# Shaping a minibinder for L-threonylcarbamoyladenylate synthase

L-threonylcarbamoyladenylate synthase, here from bacteria, makes a precursor for a widespread tRNA modification. The site in question was a hydrophobic patch formed by helices and neighbouring loops, with acidic residues along its edge.

The target sequence, possibly one domain of the enzyme: MFKPADILAIGDQLVQEGVGIFPFDTLLGITGVVSESVIQRIQYIKNRQDQPFILILPEWDQLTDWVAPLSTQQERILKYYWPAPITFIFKKHDRVPDYVTCSKSTIAIRMVEFLPVNFLLEYLKKPVLSTSVNITGEPSCMTVADCPDTIVSQMDFVLDSCKSLYHQPSTIVDLSSEEPICLRQGVIPYETI

The starting design, a 63-residue minibinder with three helices: QLSLAERRRRRRRIRRLFRSLDREDKEEVLDFLADKFVDEEFNEEAEEKIEEILEEILERNRQ

Every structure and effect on binding described here was predicted by computer, not measured.

At the start, the binder's Phe18 and Leu30 lay against target Phe119, with Leu30 also reaching target Ala5, Ile7 and Leu8. Binder arginines formed salt bridges with target Asp12, Glu113 and Glu122. Each candidate was made from, and compared with, the working design, meaning the best binder so far.

## The patch around target Phe119

The first candidate changed leucine 33 to tryptophan and was predicted to boost binding. The leucine, on the binder's second helix, had only grazed target Phe119. The tryptophan nestled against that ring and target Pro4, Ile7, Pro116 and Cys162, suggesting that its broad indole covered nonpolar surface beyond leucine's reach. Although a few contacts elsewhere were lost, this became the working design.

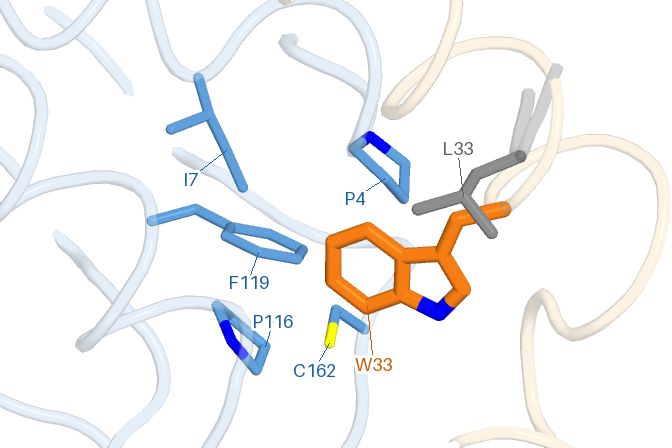
Leucine 33 to tryptophan, with the old side chain gray, the new one orange, and target Pro4, Ile7, Pro116, Phe119 and Cys162 blue. Dashes in these pictures mark polar contacts in a single prediction; only those that persist from model to model count as bonds in the text.

Phenylalanine 18 to isoleucine, on the first helix, came out far behind in the prediction. The phenylalanine had rested on target Phe119, and without it the binder could not be placed reliably. A shorter, branched side chain probably could not reproduce the contact between the rings.

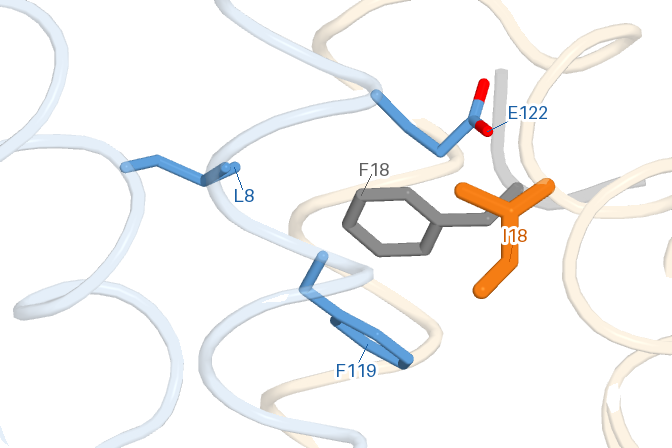
Phenylalanine 18 to isoleucine, beside target Leu8, Phe119 and Glu122.

Pairing arginine 8 to tyrosine with phenylalanine 18 to tyrosine was predicted to be severely damaging. Binder Arg8 had formed a salt bridge with target Glu113 and a hydrogen bond to the backbone of target Pro83. Tyrosine lacks that charge, but no dependable binding arrangement emerged, and the blame could not be divided between the mutations.

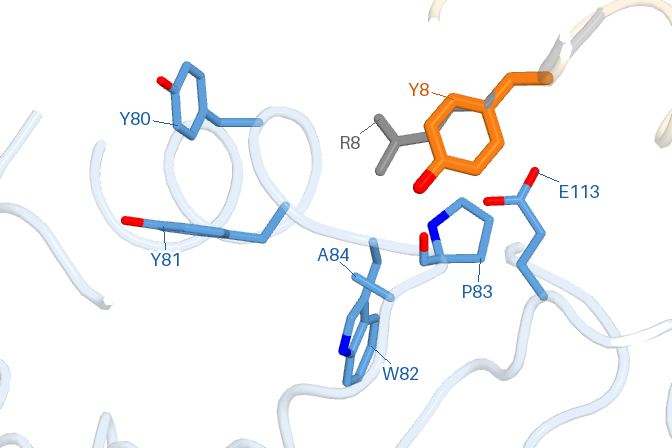
Arginine 8 to tyrosine, overlaid on the earlier pose near target Tyr80, Tyr81, Trp82, Pro83 and Glu113.

With leucine 30 to alanine and tryptophan 33 to phenylalanine, predicted affinity fell steeply. Both original side chains had touched target Ile7 and Phe119, and shrinking them together left the binder's position uncertain. Too little hydrophobic bulk may have remained to cover the patch.

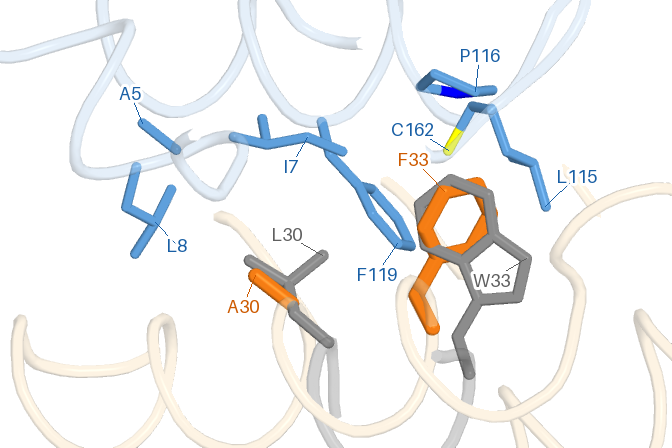
Leucine 30 to alanine and tryptophan 33 to phenylalanine, with target Ile7, Leu8, Pro116 and Phe119.

## The acidic rim

Arginine 23 to serine was predicted to destabilize the complex greatly. From the second helix, the arginine had made a salt bridge to target Asp12, hydrogen-bonded to target Tyr123 and leaned on target Leu8. The short, neutral serine kept no lasting contact and the binder shifted, suggesting that arginine's reach and charged tip had helped set its orientation.

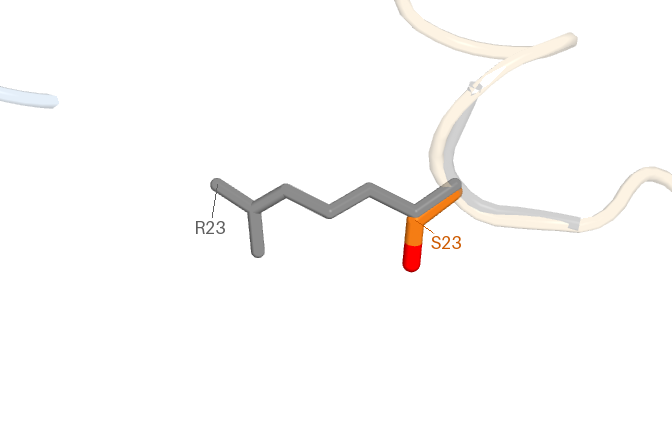
Arginine 23 to serine, with the old binder overlaid on the new pose and no target residue near enough to draw.

Arginine 15 to lysine was predicted to be tolerated, with no clear gain. The lysine kept the first helix's contacts with target Asn118 and Glu122 and added a salt bridge to target Glu113. Either long, positive side chain seemed to suit this spot, and the working design kept arginine.

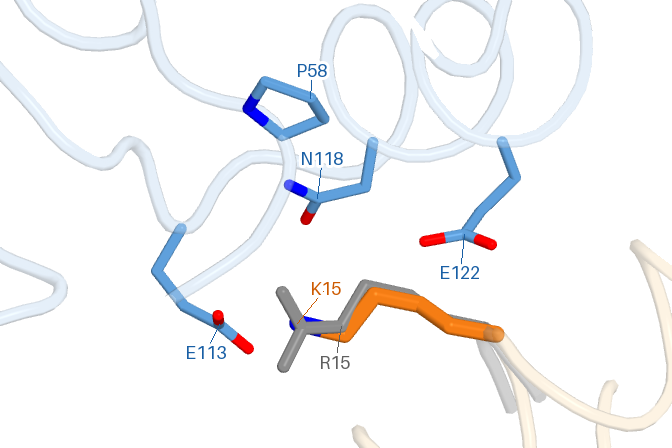
Arginine 15 to lysine, among target Pro58, Glu113, Asn118 and Glu122.

A candidate combining arginine 23 to lysine with aspartate 39 to asparagine came out far behind in the prediction. The lysine held none of the arginine's contacts, the binder moved, and its Arg8 lost hold of target Pro83 and Glu113. Binder loop position 39 only brushed the target in either form. Charge alone may not replace arginine's forked, hydrogen-bonding tip, though the lysine was not tested separately.

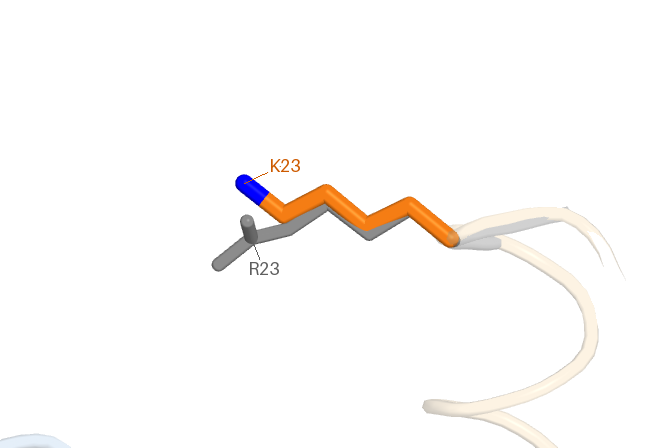
Arginine 23 to lysine, with the old binder superimposed on the new pose and no target residue within drawing range.

## The hydrophobic face and its flanks

Phenylalanine 18 to tyrosine together with leucine 30 to phenylalanine was predicted to diminish binding sharply. Both original residues had pressed on target Phe119, and the candidate found no convincing placement. Enlarging both may have crowded that surface.

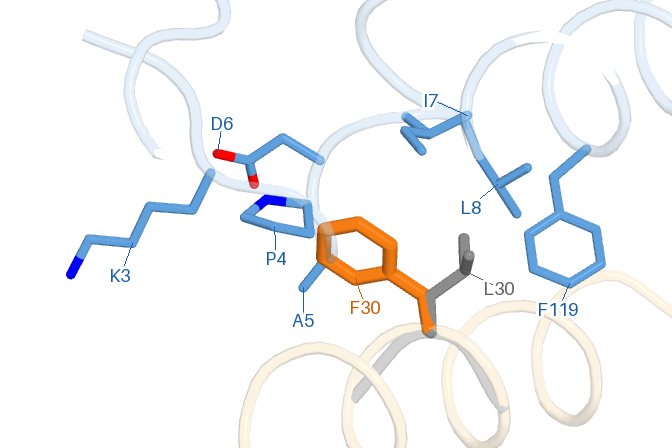
Leucine 30 to phenylalanine, overlaid on the earlier pose by target Ala5, Ile7, Leu8 and Phe119.

Alanine 34 to methionine plus glutamate 47 to leucine left predicted affinity about level. The methionine touched target Pro4 as alanine had, while the leucine, on the third helix, settled onto target Leu115, which glutamate had only skimmed. Binder Trp33 lost contact with target Ile7, perhaps offsetting any benefit. Neither mutation was kept.

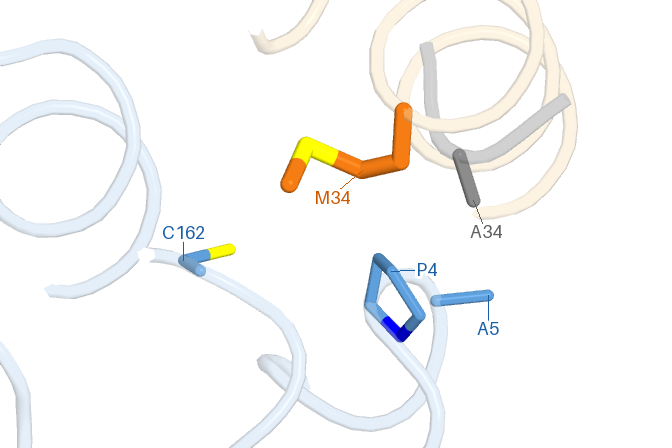
Alanine 34 to methionine, near target Pro4, Ala5 and Cys162.

Phenylalanine 18 to tyrosine, on its own, came out behind in the prediction. The ring still met target Phe119 and also reached target Glu122, but binder Arg23 lost its bonds to target Asp12 and Tyr123. Accommodating the hydroxyl apparently cost more than new bonds from binder Arg12 and Arg15 to target Glu113 could repay.

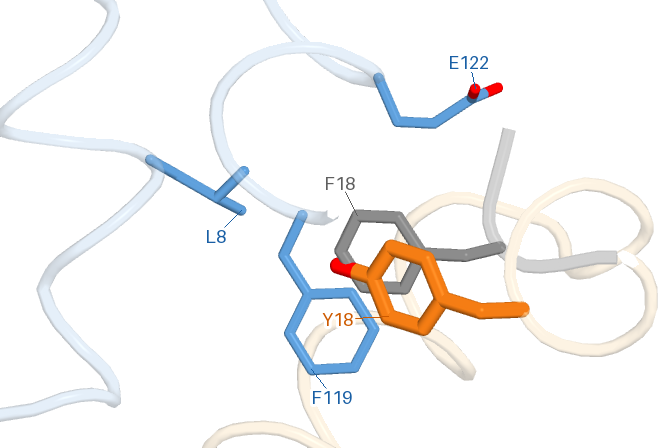
Phenylalanine 18 to tyrosine, beside target Leu8, Phe119 and Glu122.

With leucine 4 to arginine and glutamate 47 to isoleucine, predicted affinity rose. Near the tip of the first helix, the leucine had lacked a steady partner, whereas the arginine hydrogen-bonded to the backbone of target Tyr80 and Tyr81. The isoleucine gave target Leu115 a nonpolar neighbour in place of a charged one. Either mutation could have helped, and both entered the working design.

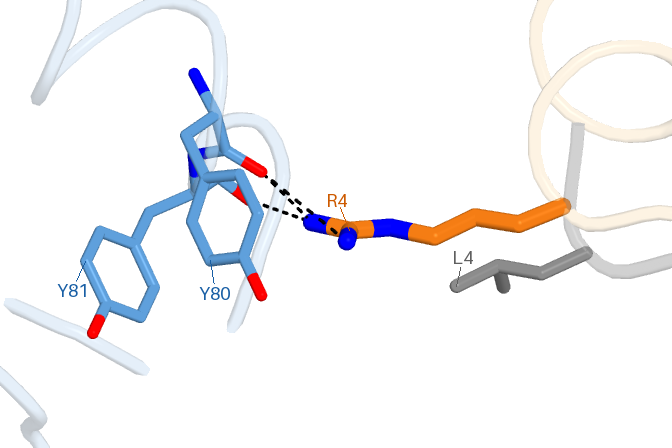
Leucine 4 to arginine, with target Tyr80 and Tyr81.

Leucine 30 to alanine, now alone, was predicted to be highly damaging. The leucine had spanned target Ile7, Leu8 and Phe119, and with only a methyl group there, no reliable complex was modelled. The likely cause was a gap in the middle of the hydrophobic interface.

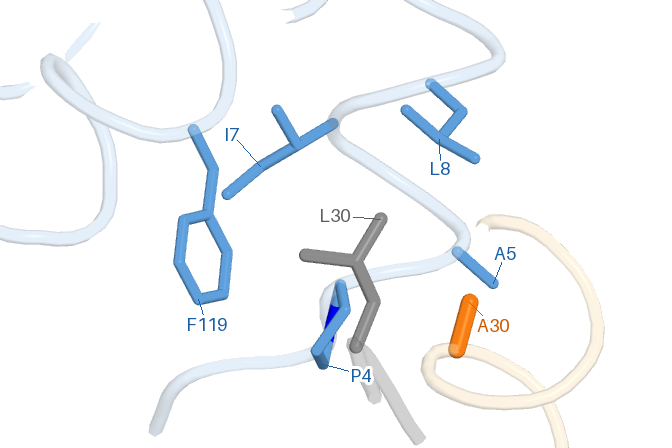
Leucine 30 to alanine, facing target Pro4, Ala5, Ile7, Leu8 and Phe119.

## The binder's loop and the helical faces

Lysine 26 to methionine combined with phenylalanine 42 to aspartate was predicted to boost binding substantially. On the second helix, methionine touched target Leu8 and Tyr123 just as lysine had, possibly suiting them better because it is uncharged. In the loop, aspartate met target Leu165, where phenylalanine had made no consistent contact. Binder Arg8 lost its salt bridge to target Glu113. These contacts did not explain the size of the gain or show which mutation supplied it. Both were carried forward.

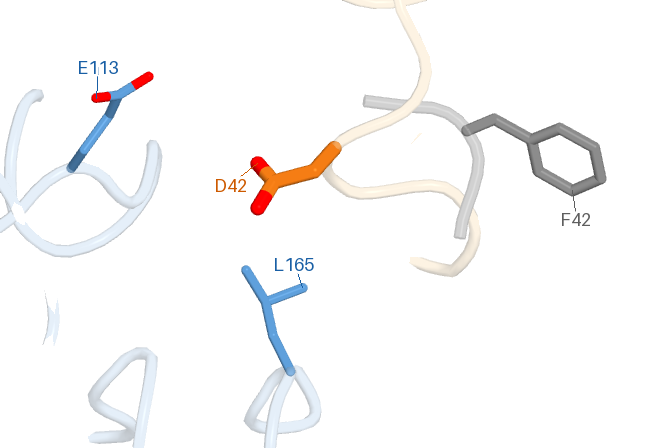
Phenylalanine 42 to aspartate near target Glu113 and Leu165, with the old binder overlaid on the new pose.

Arginine 15 to lysine with alanine 46 to glutamate came out roughly even in the prediction. The lysine stayed against target Asn118 and Glu122 but lacked arginine's salt bridge to the latter, while the glutamate gave the third helix a new contact with target Leu115. The working design stayed as it was.

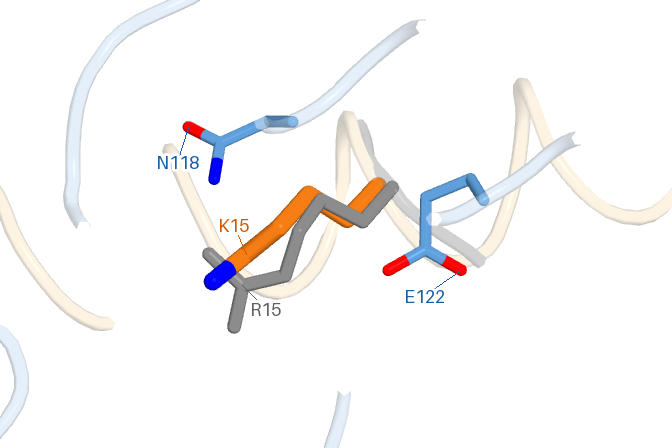
Arginine 15 to lysine, beside target Asn118 and Glu122.

Leucine 30 to alanine alongside isoleucine 50 to valine was predicted to destabilize the complex severely. The binder again had no trustworthy placement. Its Ile50 had been at the fringe of target Leu115 and Phe119, and the alanine alone had already caused a similar loss, so the valine's effect could not be read.

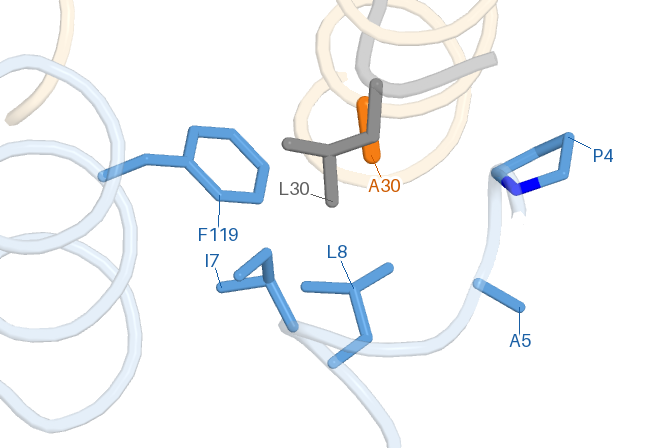
Leucine 30 to alanine, among target Ile7, Leu8 and Phe119.

For arginine 8 to leucine with methionine 26 to tyrosine, predicted affinity fell a long way. Leucine's side chain could not replace the arginine's hydrogen bonds to the backbone of target Tyr81, Trp82 and Pro83. The tyrosine gave up target Leu8, lay against target Phe119, Glu122 and Tyr123, and hydrogen-bonded to the backbone of that phenylalanine. The lost bonds, the bulkier ring or both could have been responsible.

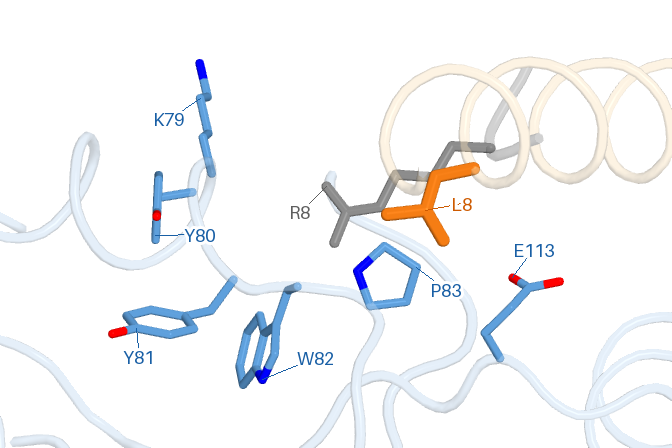
Arginine 8 to leucine, near target Tyr81, Trp82, Pro83 and Glu113.

Phenylalanine 18 to tyrosine with leucine 30 to isoleucine was predicted to be tolerated, leaving binding about the same. The tyrosine kept the ring's contacts and added a hydrogen bond to the backbone of target Phe119, while the isoleucine retained leucine's partners and gained target Ala5. Tyrosine's earlier cost therefore seemed to depend on context, whether the isoleucine or the mutations adopted since. The pair was not kept.

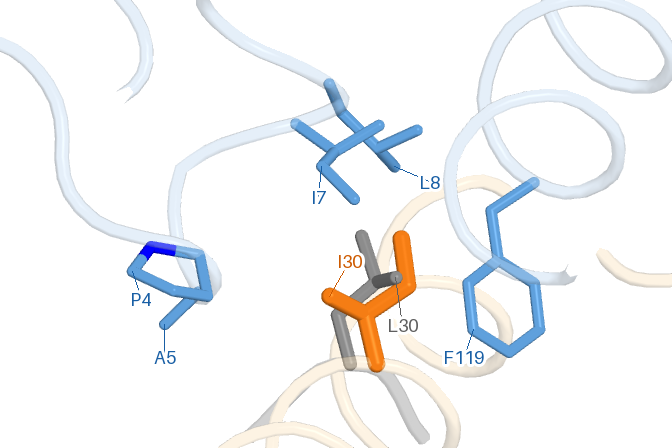
Leucine 30 to isoleucine, with target Pro4, Ala5, Ile7, Leu8 and Phe119.

## The interface as a whole

The best design carried leucine 4 to arginine, lysine 26 to methionine, leucine 33 to tryptophan, phenylalanine 42 to aspartate and glutamate 47 to isoleucine. It came out far ahead of the start in the prediction, with a confidently modelled interface.

Its sequence: QLSRAERRRRRRRIRRLFRSLDREDMEEVLDFWADKFVDEEDNEEAIEKIEEILEEILERNRQ

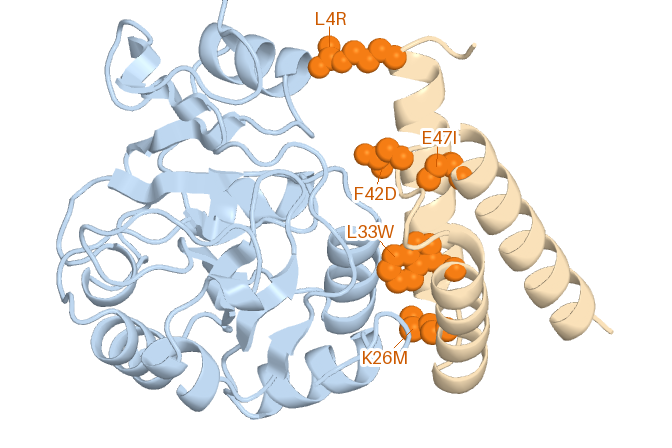
The final complex, with the target pale blue, the binder pale orange and side chains that differ from the start as orange spheres.

The predictions favored a well-filled hydrophobic centre over target Ile7, Leu8 and Phe119. On the binder, that meant tryptophan at 33, a leucine-sized aliphatic side chain at 30 and an aromatic ring at 18, most dependably phenylalanine. At the rim, they favored arginine at 23, facing target Asp12 and Tyr123, and accepted arginine or lysine at 15. Binder Arg4 with Ile47, and Met26 with Asp42, were predicted to be advantageous as pairs.

The clearest things to avoid, by the same predictions, were alanine at 30, isoleucine at 18 and serine at 23. Replacing binder Arg8, or introducing lysine at 23, tyrosine at 26 or phenylalanine at 30, also looked risky, although each was tested only alongside another mutation.